# Reshaping a nanobody's grip on a TipAS domain, substitution by substitution

The target is the TipAS antibiotic-recognition domain-containing protein from Calidithermus, shown here as what may be a single domain of it.

Target sequence: MKPLDELFREAGEAHHRAFAHAGGDDPQWPRWYAEYLHPRLQAYARRPLGREELAEWLARMGREVQGPGWPAQYARRFSEEYGRE

Starting binder, a nanobody, with each chain numbered sequentially from its first residue: QVQLQESGGGLVQAGGSLRLSCAASGSIYDYYYMGWYRQAPGKQRELVAVIEDDEIEYADSVKGRFTISRDNAKNTVYLQMDSLRPEDTAVYYCNALSWDDPNKAYWGQGTQVTVSS

Predicted complex (target, then binder):
């Protein structure tokens, strides 16, 4: 099972490729990421996560997380809030 | 704020060569992924070449003629364009994926490459 920060990096790379033709802008990025991550994040969570819950969490992360290295920061936040203890 | 600056574009005859450069500036930690896209009049922006660590991908239309490379010490990516054809005429854009925001990629303003017959 890959490190969670690597999974978020992978999602970032996939998002960029999907929106390169549109100039990189995606106002609905939390929904896009939630679709990508939903099947991939279940093993890291203590309980099943829905796509809508994940999209809402991602939107909140976009508002709350500041500073460098968003994949590692999101991985830490996800583990704190949803991770298996 | 990160800025990308392309240089090296211009007018060249078919069969000629150009070398594009893209220097990144500003307060950014790391470019994980850098590359070149192009947009010809009336067409969508298309991938030309991308470099991710040691892995390189080229569009089929440029394989064997274009070479992407990166100088990590200078935070600069290059596109060597050989055997240029009129259909390579386009605005070439440098692109970088930043790790400071999940919905943020950086694009240069573009540099015009014009290949005459």
């Amino acid at each position: 099972m890959k490190p969670l920060d690597e999974l978020f990096r992978e999602a970032g790379e996939a998002h960029h490729r999907a929106f390169a033709h549109a100039g990189g802008d995606d106002p609905q990025w939390p929904r896009w990421y939630a679709e990508y991550l939903h099947p991939r994040l279940q093993a890291y969570a203590r309980r099943p996560l829905g796509r809508e819950e994940l999209a809402e969490w991602l939107a909140r992360m976009g508002r709350e997380v500041q500073g460098p290295g968003w994949p590692a920061q999101y991985a830490r936040r996800f583990s704190e809030e949803y991770g298996r203890e | 704020q990160v800025q990308l600056q392309e240089s090296g574009g211009g007018l060249v005859q078919a069969g000629g060569s150009l070398r594009l450069s893209c220097a990144a500036s500003g307060s950014i930690y790391d470019y994980y992924y850098m590359g070149w896209y192009r947009q010809a009049p009336g067409k969508q922006r298309e991938l030309v070449a991308v470099i991710e660590d040691d892995e390189i991908e080229y569009a089929d239309s440029v394989k064997g003629r274009f070479t992407i490379s990166r100088d990590n010490a200078k935070n600069t990516v290059y596109l060597q364009m050989d055997s240029l054809r009129p259909e390579d005429t386009a605005v070439y854009y440098c692109n970088a994926l930043s790790w400071d925001d999940p919905n943020k990629a950086y694009w240069g303003q573009g540099t015009q490459v014009t290949v005459s017959s």

Every structure and every binding outcome below is computed from modelled complexes of the two proteins; none has been measured.

## P102L

What consequence does P102L have for the predicted binding of the nanobody to the target? Binding is expected to become weaker, so the template stays as it is.

Pro102 sits in CDR3. In the template it nestles among four aromatic residues of the target, Trp29, Tyr33, Trp70 and Tyr74, and its backbone hydrogen-bonds to Tyr33. With Leu102 the model no longer places this residue reliably. Leucine is just as greasy as proline, so hydrophobicity alone doesn't seem to be enough here. A likely reason is that proline's rigid ring holds the loop in shape, while leucine is more flexible.

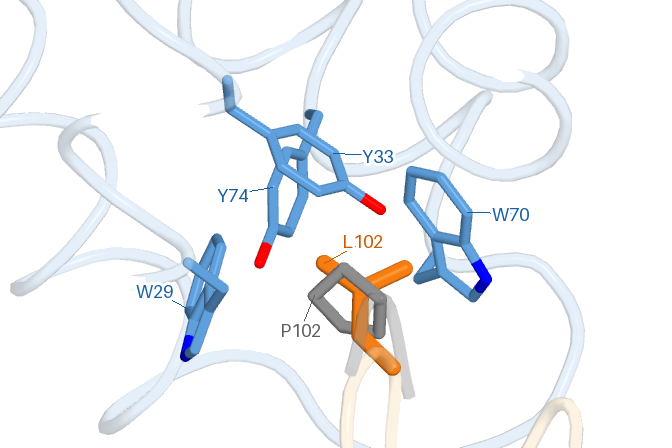
Close-up of P102L with the old side chain in gray, the new one in orange and target residues Trp29, Tyr33, Trp70 and Tyr74 in blue. Each close-up shows one of several predicted models, with close polar atoms joined by dashes; the discussion ignores those that don't recur across predictions.

## L97I/W99R/K104G

Hey, L97I/W99R/K104G: good idea or bad idea for binding? A good idea, by the prediction: affinity is expected to rise, and this design becomes the new template.

All three positions are in CDR3. Leu97 lies against the target's Glu13 and His16; Ile97 keeps His16 and reaches Gly23 and Gly24 instead. Trp99 packs on Arg9, Trp70 and Pro71 and shares backbone hydrogen bonds with Gly69 and Trp70; Arg99 keeps only a backbone hydrogen bond to Trp70. Lys104 has no lasting partner on the target, and Gly104 does little more than brush His16. Nearby, the binder's Ala105 now packs on Gly24 and Asp25, and Asp100 on Pro68, while Tyr29 lets go of Pro68. One plausible benefit is that swapping tryptophan for arginine removes a bulky ring and lets the loop settle differently, but the three substitutions come together and none can be credited alone.

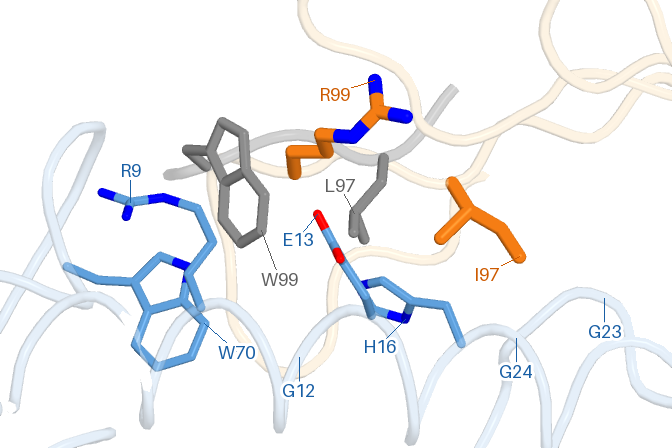
Close-up of W99R and L97I with target residues Arg9, Gly12, Glu13, His16, Gly23, Gly24 and Trp70.

## D101T/G104A

What is the expected affinity change for the D101T/G104A variant? None to speak of, so the template is kept.

Both CDR3 residues sit at the margin of the contact. Asp101 only grazes the target's His16 and Trp70, and Thr101 still grazes Trp70. Gly104 has a faint touch on His16, which Ala104 lacks. Elsewhere the binder's Glu52 loses its salt bridge with Arg17 of the target, Arg99 loses its backbone hydrogen bond to Trp70, and Asp100 gains packing on Gly67. Those losses might suggest weaker binding, yet the prediction barely moves, and the contacts don't say why.

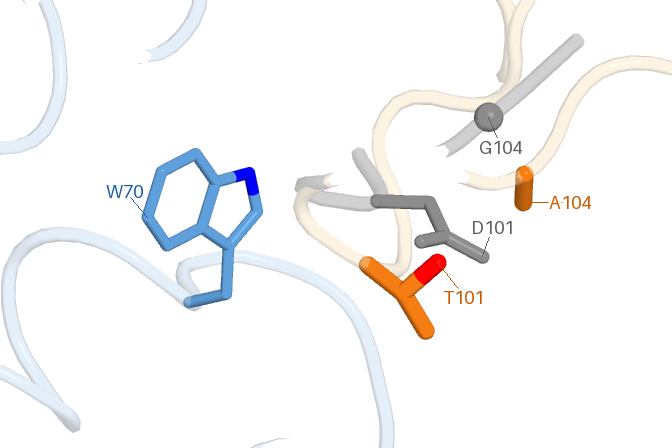
Close-up of D101T and G104A with target residue Trp70.

## Y32R/S98H/N103D

Could you be kind and say whether, after Y32R/S98H/N103D, the nanobody is predicted to attach to the target better than before? No, it is expected to attach far less well, and the template stands.

Tyr32, in CDR1, packs on the target's Glu13 and His16. In CDR3, Ser98 touches His16 lightly, while Asn103 packs on Trp29 and uses its side chain to hydrogen-bond to the backbone of Asp26. In the variant, none of the three new residues has a dependable modelled position. Replacing Tyr32 with arginine removes an aromatic ring that lies against His16, which may be part of the cost. Still, three changes arrive at once, and this design can't show which of them does the damage.

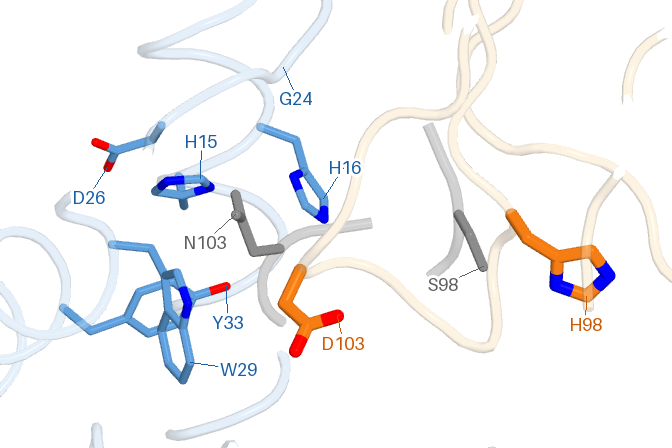
Close-up of N103D and S98H, the variant laid onto the earlier design's pose, with target residues His15, His16, Gly24, Asp26, Trp29 and Tyr33.

## A105L

Can you please tell me, is the A105L variant predicted to be better than, worse than, or the same as the template for binding the target? Worse, so alanine remains at this position.

Ala105 is a small CDR3 residue resting on Gly24 and Asp25 in a loop of the target. Leu105 covers both and adds Gly23, so its own contact grows. Its neighbors pay for it: the binder's Asn95 no longer packs on Gly23, and Trp107 loses its hydrogen bond to Asp25, although Glu52 gains packing on His16. The probable reason is size, with the larger side chain crowding a tight spot that alanine fits.

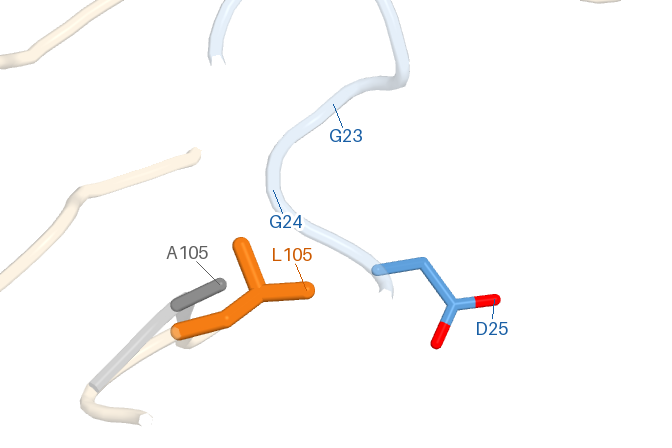
Close-up of A105L with target residues Gly23, Gly24 and Asp25.

## R99G/D100E/P102R

What consequence does R99G/D100E/P102R have for the predicted binding of the nanobody to the target? Binding is expected to weaken, and the template doesn't change.

These CDR3 substitutions cover one edge of the interface. In the template, Arg99 offers a backbone hydrogen bond to the target's Trp70, Asp100 packs on Pro68, and Pro102 sits among Trp29, Tyr33, Trp70 and Tyr74. The model can't settle any of the three replacements. Putting a charged, flexible arginine where proline met a cluster of aromatic rings is a likely handicap, but glycine at 99 and glutamate at 100 may contribute too, and the design doesn't separate them.

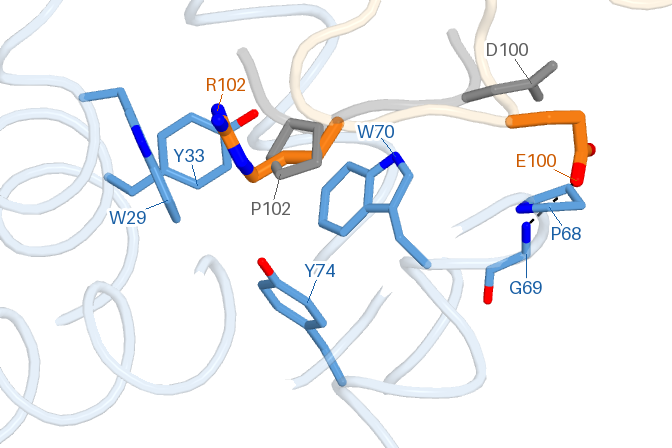
Close-up of P102R and D100E with target residues Trp29, Tyr33, Pro68, Gly69, Trp70 and Tyr74.

## I97L/N103Y

Hey, I97L/N103Y: good idea or bad idea for binding? A bad idea, the model suggests: predicted binding drops, and the template is retained.

Leu97 keeps the target's His16 and Gly24 but gives up Gly23, which Ile97 also touched. Tyr103 looks richer on paper than Asn103. It packs on His15, Asp25, Asp26 and Trp29, and its side chain still hydrogen-bonds to the backbone of Asp26. Meanwhile the binder's Ala105 loses its packing on Asp25. So a longer list of contacts doesn't guarantee a better prediction. Tyrosine's bulk may disturb the neighboring fit, though the change at 97 could share the blame.

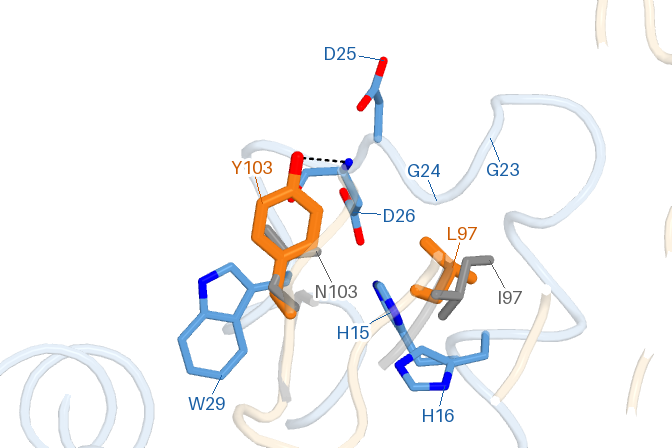
Close-up of N103Y and I97L with target residues His15, His16, Gly23, Gly24, Asp25, Asp26 and Trp29.

## N103S

What is the expected affinity change for the N103S variant? Practically none, and the template carries on unaltered.

Ser103 still packs on the target's Trp29, but the side-chain hydrogen bond that Asn103 made to the backbone of Asp26 is gone. The salt bridge between the binder's Glu52 and the target's Arg17 also disappears. Since the prediction holds steady, neither interaction seems to count for much in this model. A small polar side chain appears to be tolerated here.

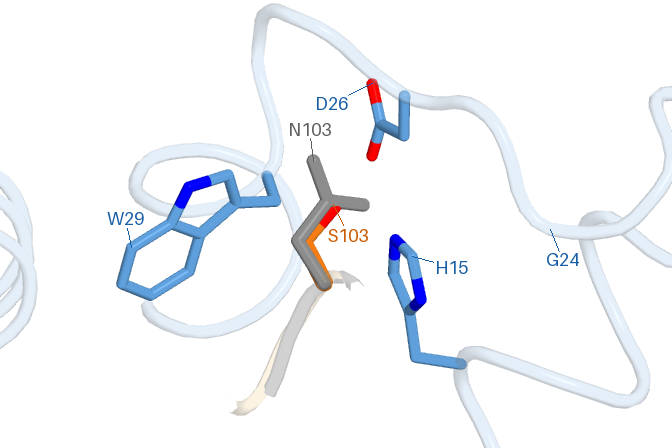
Close-up of N103S with target residues His15, Gly24, Asp26 and Trp29.

## N103F

Could you be kind and say whether, after N103F, the nanobody is predicted to attach to the target better than before? No, it is expected to attach less well, so Asn103 stays.

Phe103 packs on the target's Trp29, as asparagine does, and adds Gly62. It can't make the side-chain hydrogen bond to the backbone of Asp26, and the salt bridge between Glu52 of the binder and Arg17 is lost as well. Ser103 loses the same two interactions without a predicted penalty, so they are unlikely to be the whole story. The large, nonpolar ring itself is the more probable problem.

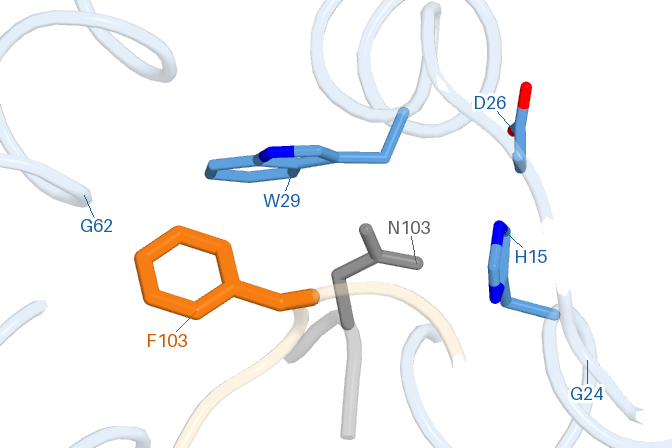
Close-up of N103F with target residues His15, Gly24, Asp26, Trp29 and Gly62.

## Y33W/P102G

Can you please tell me, is the Y33W/P102G variant predicted to be better than, worse than, or the same as the template for binding the target? Much worse, and the template remains in place.

Tyr33, in CDR1, packs on Ala20 in a target loop. Pro102, in CDR3, fills the space between Trp29, Tyr33, Trp70 and Tyr74 of the target. Neither Trp33 nor Gly102 is modelled with any certainty. Glycine has no side chain to lay against those rings and makes the loop more flexible, which plausibly hurts. Tryptophan is also larger than the tyrosine it replaces, and the two effects can't be told apart here.

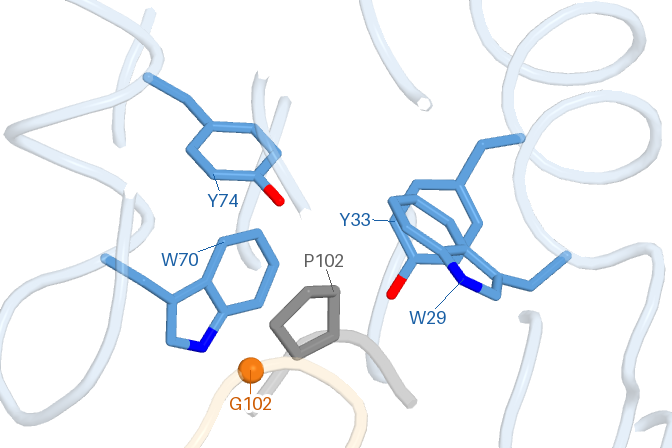
Close-up of P102G with target residues Trp29, Tyr33, Trp70 and Tyr74.

## R99Y/P102Y

What consequence does R99Y/P102Y have for the predicted binding of the nanobody to the target? Binding is expected to become far weaker, and the template is left alone.

Arg99 contributes a backbone hydrogen bond to the target's Trp70, and Pro102 contributes its aromatic packing plus a backbone hydrogen bond to Tyr33. With tyrosine at both places, the model finds no convincing arrangement for either residue. An aromatic side chain might seem a natural partner for an aromatic pocket, but Tyr102 is much bigger than proline and probably doesn't fit the same space. Losing the positive charge at 99 may matter as well; the design leaves that open.

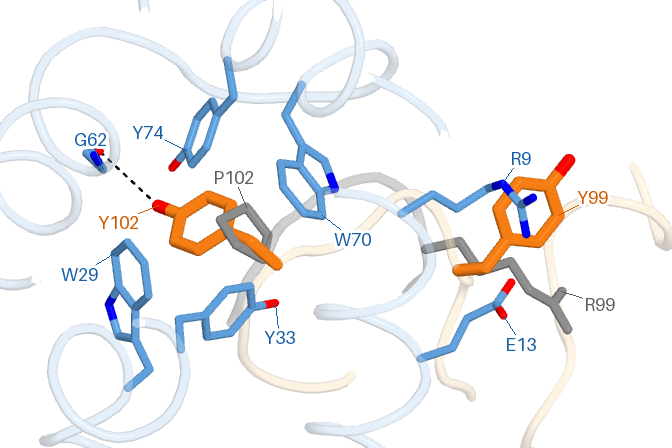
Close-up of P102Y and R99Y with target residues Arg9, Glu13, Trp29, Tyr33, Gly62, Trp70 and Tyr74.

## P102H

Hey, P102H: good idea or bad idea for binding? A bad idea, as predicted: binding is expected to drop, and proline is kept.

This time the new residue is placed clearly. His102 packs on Trp29 and Trp70 of the target, keeps the backbone hydrogen bond to Tyr33 and gains a hydrogen bond to Tyr74. What it gives up is proline's packing on Tyr33 and Tyr74. The new polar contact evidently doesn't make up for the change, perhaps because histidine is more polar and less rigid than the proline this pocket accommodates.

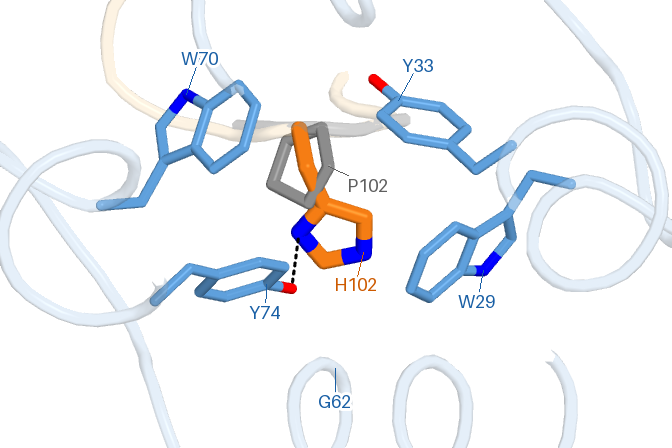
Close-up of P102H with target residues Trp29, Tyr33, Gly62, Trp70 and Tyr74.

## R99K

What is the expected affinity change for the R99K variant? An increase, so Lys99 enters the template.

The listed contact is identical before and after: the backbone of residue 99 hydrogen-bonds to the target's Trp70. The side chain has no recorded partner in either case. Lysine keeps arginine's positive charge in a slimmer form, which may suit this spot, but the contacts themselves don't explain the gain.

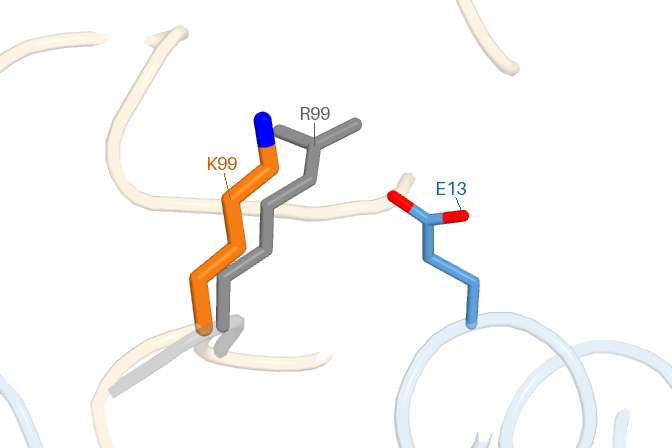
Close-up of R99K with target residue Glu13.

## D101E/N103D

Could you be kind and say whether, after D101E/N103D, the nanobody is predicted to attach to the target better than before? Yes, it is expected to attach better, and both substitutions join the template.

Glu101 has the same charge as Asp101 on a longer side chain, and like its predecessor it only skims the target's Trp70. Asp103 still packs on Trp29 but loses the side-chain hydrogen bond that Asn103 made to the backbone of Asp26. The binder's Ile97 also stops packing on His16. On contacts alone this looks like a small retreat, so they don't account for the improvement, and the two substitutions can't be ranked against each other.

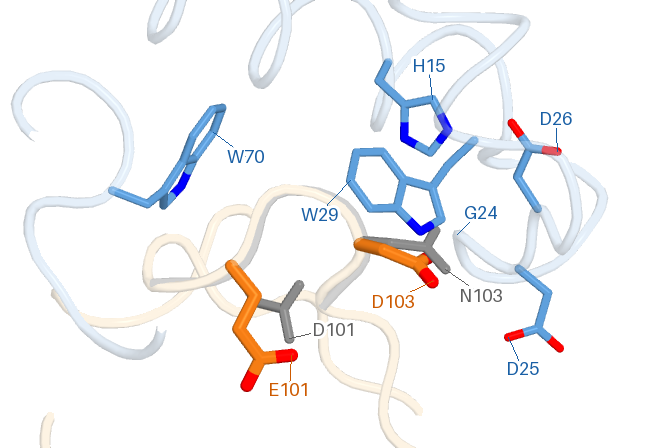
Close-up of N103D and D101E with target residues His15, Gly24, Asp25, Asp26, Trp29 and Trp70.

## Y32F/D103N

Can you please tell me, is the Y32F/D103N variant predicted to be better than, worse than, or the same as the template for binding the target? Worse, and the template keeps Tyr32 and Asp103.

Tyr32 packs on Gly12, Glu13 and His16 along a helix of the target. Phe32 holds on to Glu13 and His16 but loses Gly12. Asn103 recovers the side-chain hydrogen bond to the backbone of Asp26 and still packs on Trp29, while Ile97 gains Gly23 and Gly24. Phenylalanine differs from tyrosine only in lacking the hydroxyl group, so that lost polarity may be felt here. The reversal at 103 is an equally open candidate.

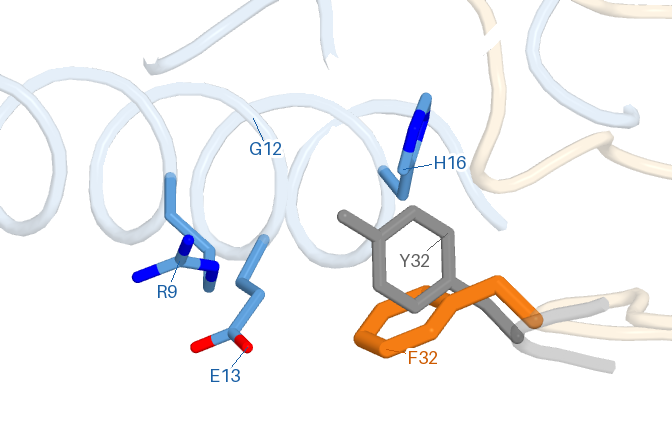
Close-up of Y32F with target residues Arg9, Gly12, Glu13 and His16.

## Y32H/K99L/P102K

What consequence does Y32H/K99L/P102K have for the predicted binding of the nanobody to the target? Binding is expected to become much weaker, and the template is unchanged.

His32 loses all of tyrosine's lasting contacts with Gly12, Glu13 and His16. Leu99 keeps the backbone hydrogen bond to Trp70 and packs on Glu13, an uncomfortable match of a greasy side chain with an acidic one. Lys102 still packs on Trp29, Tyr33 and Trp70 but drops the backbone hydrogen bond to Tyr33. Farther off, the binder's Glu52 loses its hydrogen bond to His16, Tyr33 leaves Ala20 and Asn95 leaves Gly23. Ile97 regains His16, and Asp100 gains backbone hydrogen bonding with Gly69, too little to offset the rest. No single substitution can be blamed.

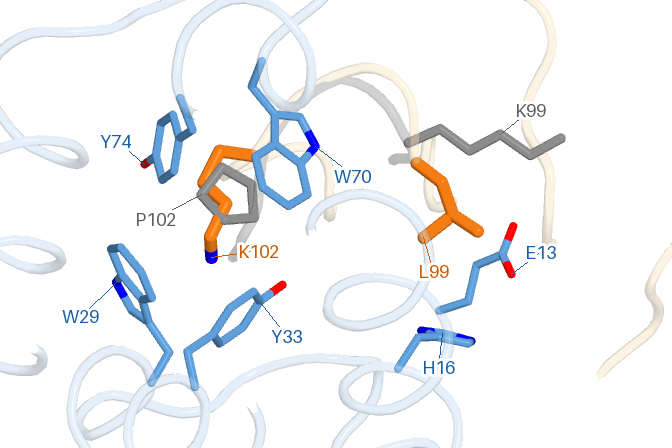
Close-up of P102K and K99L with target residues Glu13, His16, Trp29, Tyr33, Trp70 and Tyr74.

## E52V

Hey, E52V: good idea or bad idea for binding? A bad idea by a wide margin, if the prediction holds: affinity is expected to fall sharply, and Glu52 stays in the template.

Glu52 is the CDR2 residue that packs on the target's His16 and hydrogen-bonds to it. Val52 merely skims that histidine, and the binder's Tyr33 stops packing on it too. Ile97 picks up His16 and Gly24, without rescuing the design. This substitution stands alone, so the inference is fairly direct: valine is nonpolar and can't replace glutamate's charged, hydrogen-bonding partnership with His16.

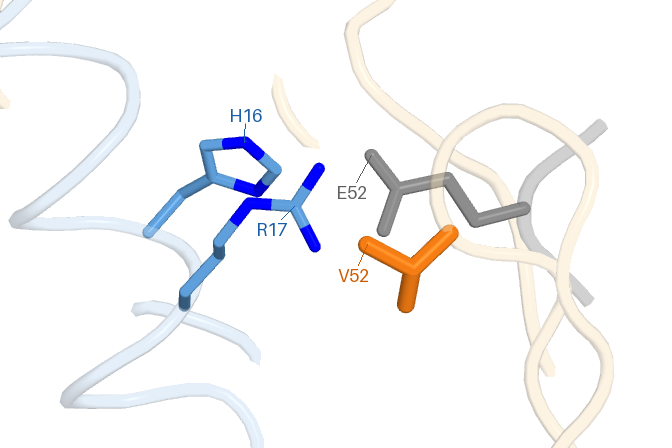
Close-up of E52V with target residues His16 and Arg17.

## N95S/A105L

What is the expected affinity change for the N95S/A105L variant? A large decrease, so the template holds.

Asn95, in CDR3, packs on Gly23 of the target and hydrogen-bonds through its side chain to that glycine's backbone. Ala105 packs on the adjoining Gly24. Neither Ser95 nor Leu105 receives a position the model can vouch for. Leucine at 105 already carries a predicted penalty on its own in an earlier template. Serine is shorter than asparagine and may not reach Gly23 as well, but its share of the loss isn't isolated.

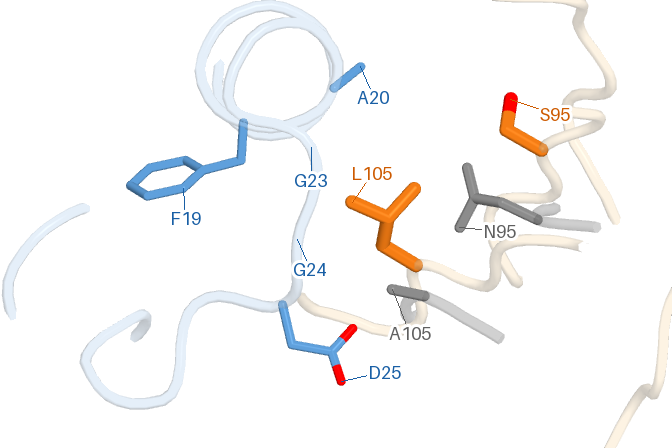
Close-up of A105L and N95S with target residues Phe19, Ala20, Gly23, Gly24 and Asp25.

## Y33T

Could you be kind and say whether, after Y33T, the nanobody is predicted to attach to the target better than before? Yes, it is expected to attach better, and Thr33 is carried forward.

Tyr33 packs on His16 and Ala20 of the target, whereas Thr33 has only a passing touch on His16. The direct contact at this position shrinks, yet the binder's Ile97 now packs on His16, Gly23 and Gly24. A reasonable inference is that the smaller threonine relieves crowding and lets its neighbors sit closer.

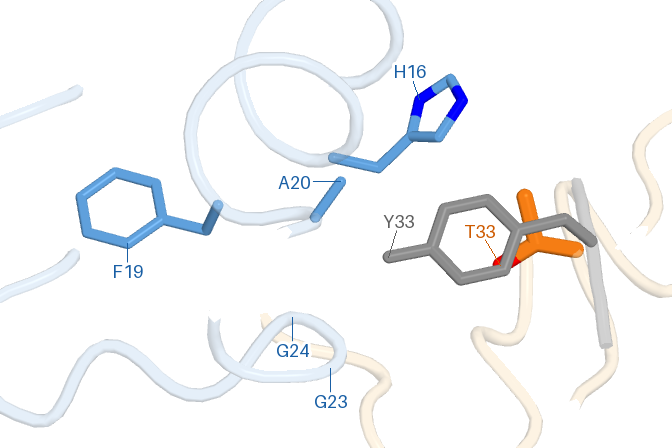
Close-up of Y33T with target residues His16, Phe19, Ala20, Gly23 and Gly24.

## The best design and what this target wants

The Y33T design is the overall best, predicted to bind far better than the starting nanobody. It carries Y33T/L97I/W99K/D101E/N103D/K104G relative to the start.

Final binder sequence: QVQLQESGGGLVQAGGSLRLSCAASGSIYDYYTMGWYRQAPGKQRELVAVIEDDEIEYADSVKGRFTISRDNAKNTVYLQMDSLRPEDTAVYYCNAISKDEPDGAYWGQGTQVTVSS

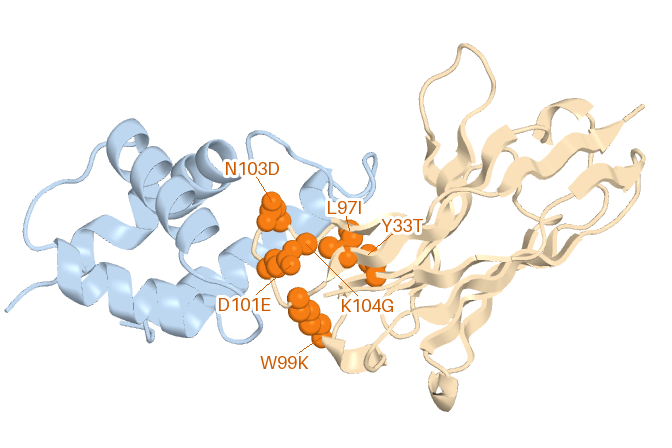
The whole final complex, with the target in pale blue, the binder in pale orange and the side chains that differ from the start as orange spheres.

The predictions favor proline at 102 most consistently. It sits among the target's Trp29, Tyr33, Trp70 and Tyr74, and every replacement tried there, whether greasy, charged, aromatic or absent, comes with a worse outcome. Leucine and histidine show this on their own. Glu52 is the other clear anchor: its hydrogen bond to His16 calls for an acidic, polar side chain, and valine fails badly.

Around the target's glycine-rich loop, the advice is to stay small. Alanine suits position 105 and leucine does not, while threonine improves on tyrosine at 33. Asn95 bonds to the backbone of Gly23 and is best kept, though serine was tested only alongside A105L. Ile97 fits the same area in the best design, but its own contribution was never isolated.

Tyr32 deserves caution. Arginine, phenylalanine and histidine all appear in weaker designs, always with other changes, so tyrosine is the safer choice for packing along Gly12, Glu13 and His16. At 99, lysine is predicted to beat arginine directly; glycine, tyrosine and leucine appear only in weaker combinations. At 103, a small polar or acidic residue beside Trp29 looks preferable to a large aromatic one, with aspartate's benefit tied to D101E.

The broader lesson is that more contact is not always better. The predictions favor keeping the rigid proline and the polar anchors, and avoiding bulk where the target's loop leaves little room.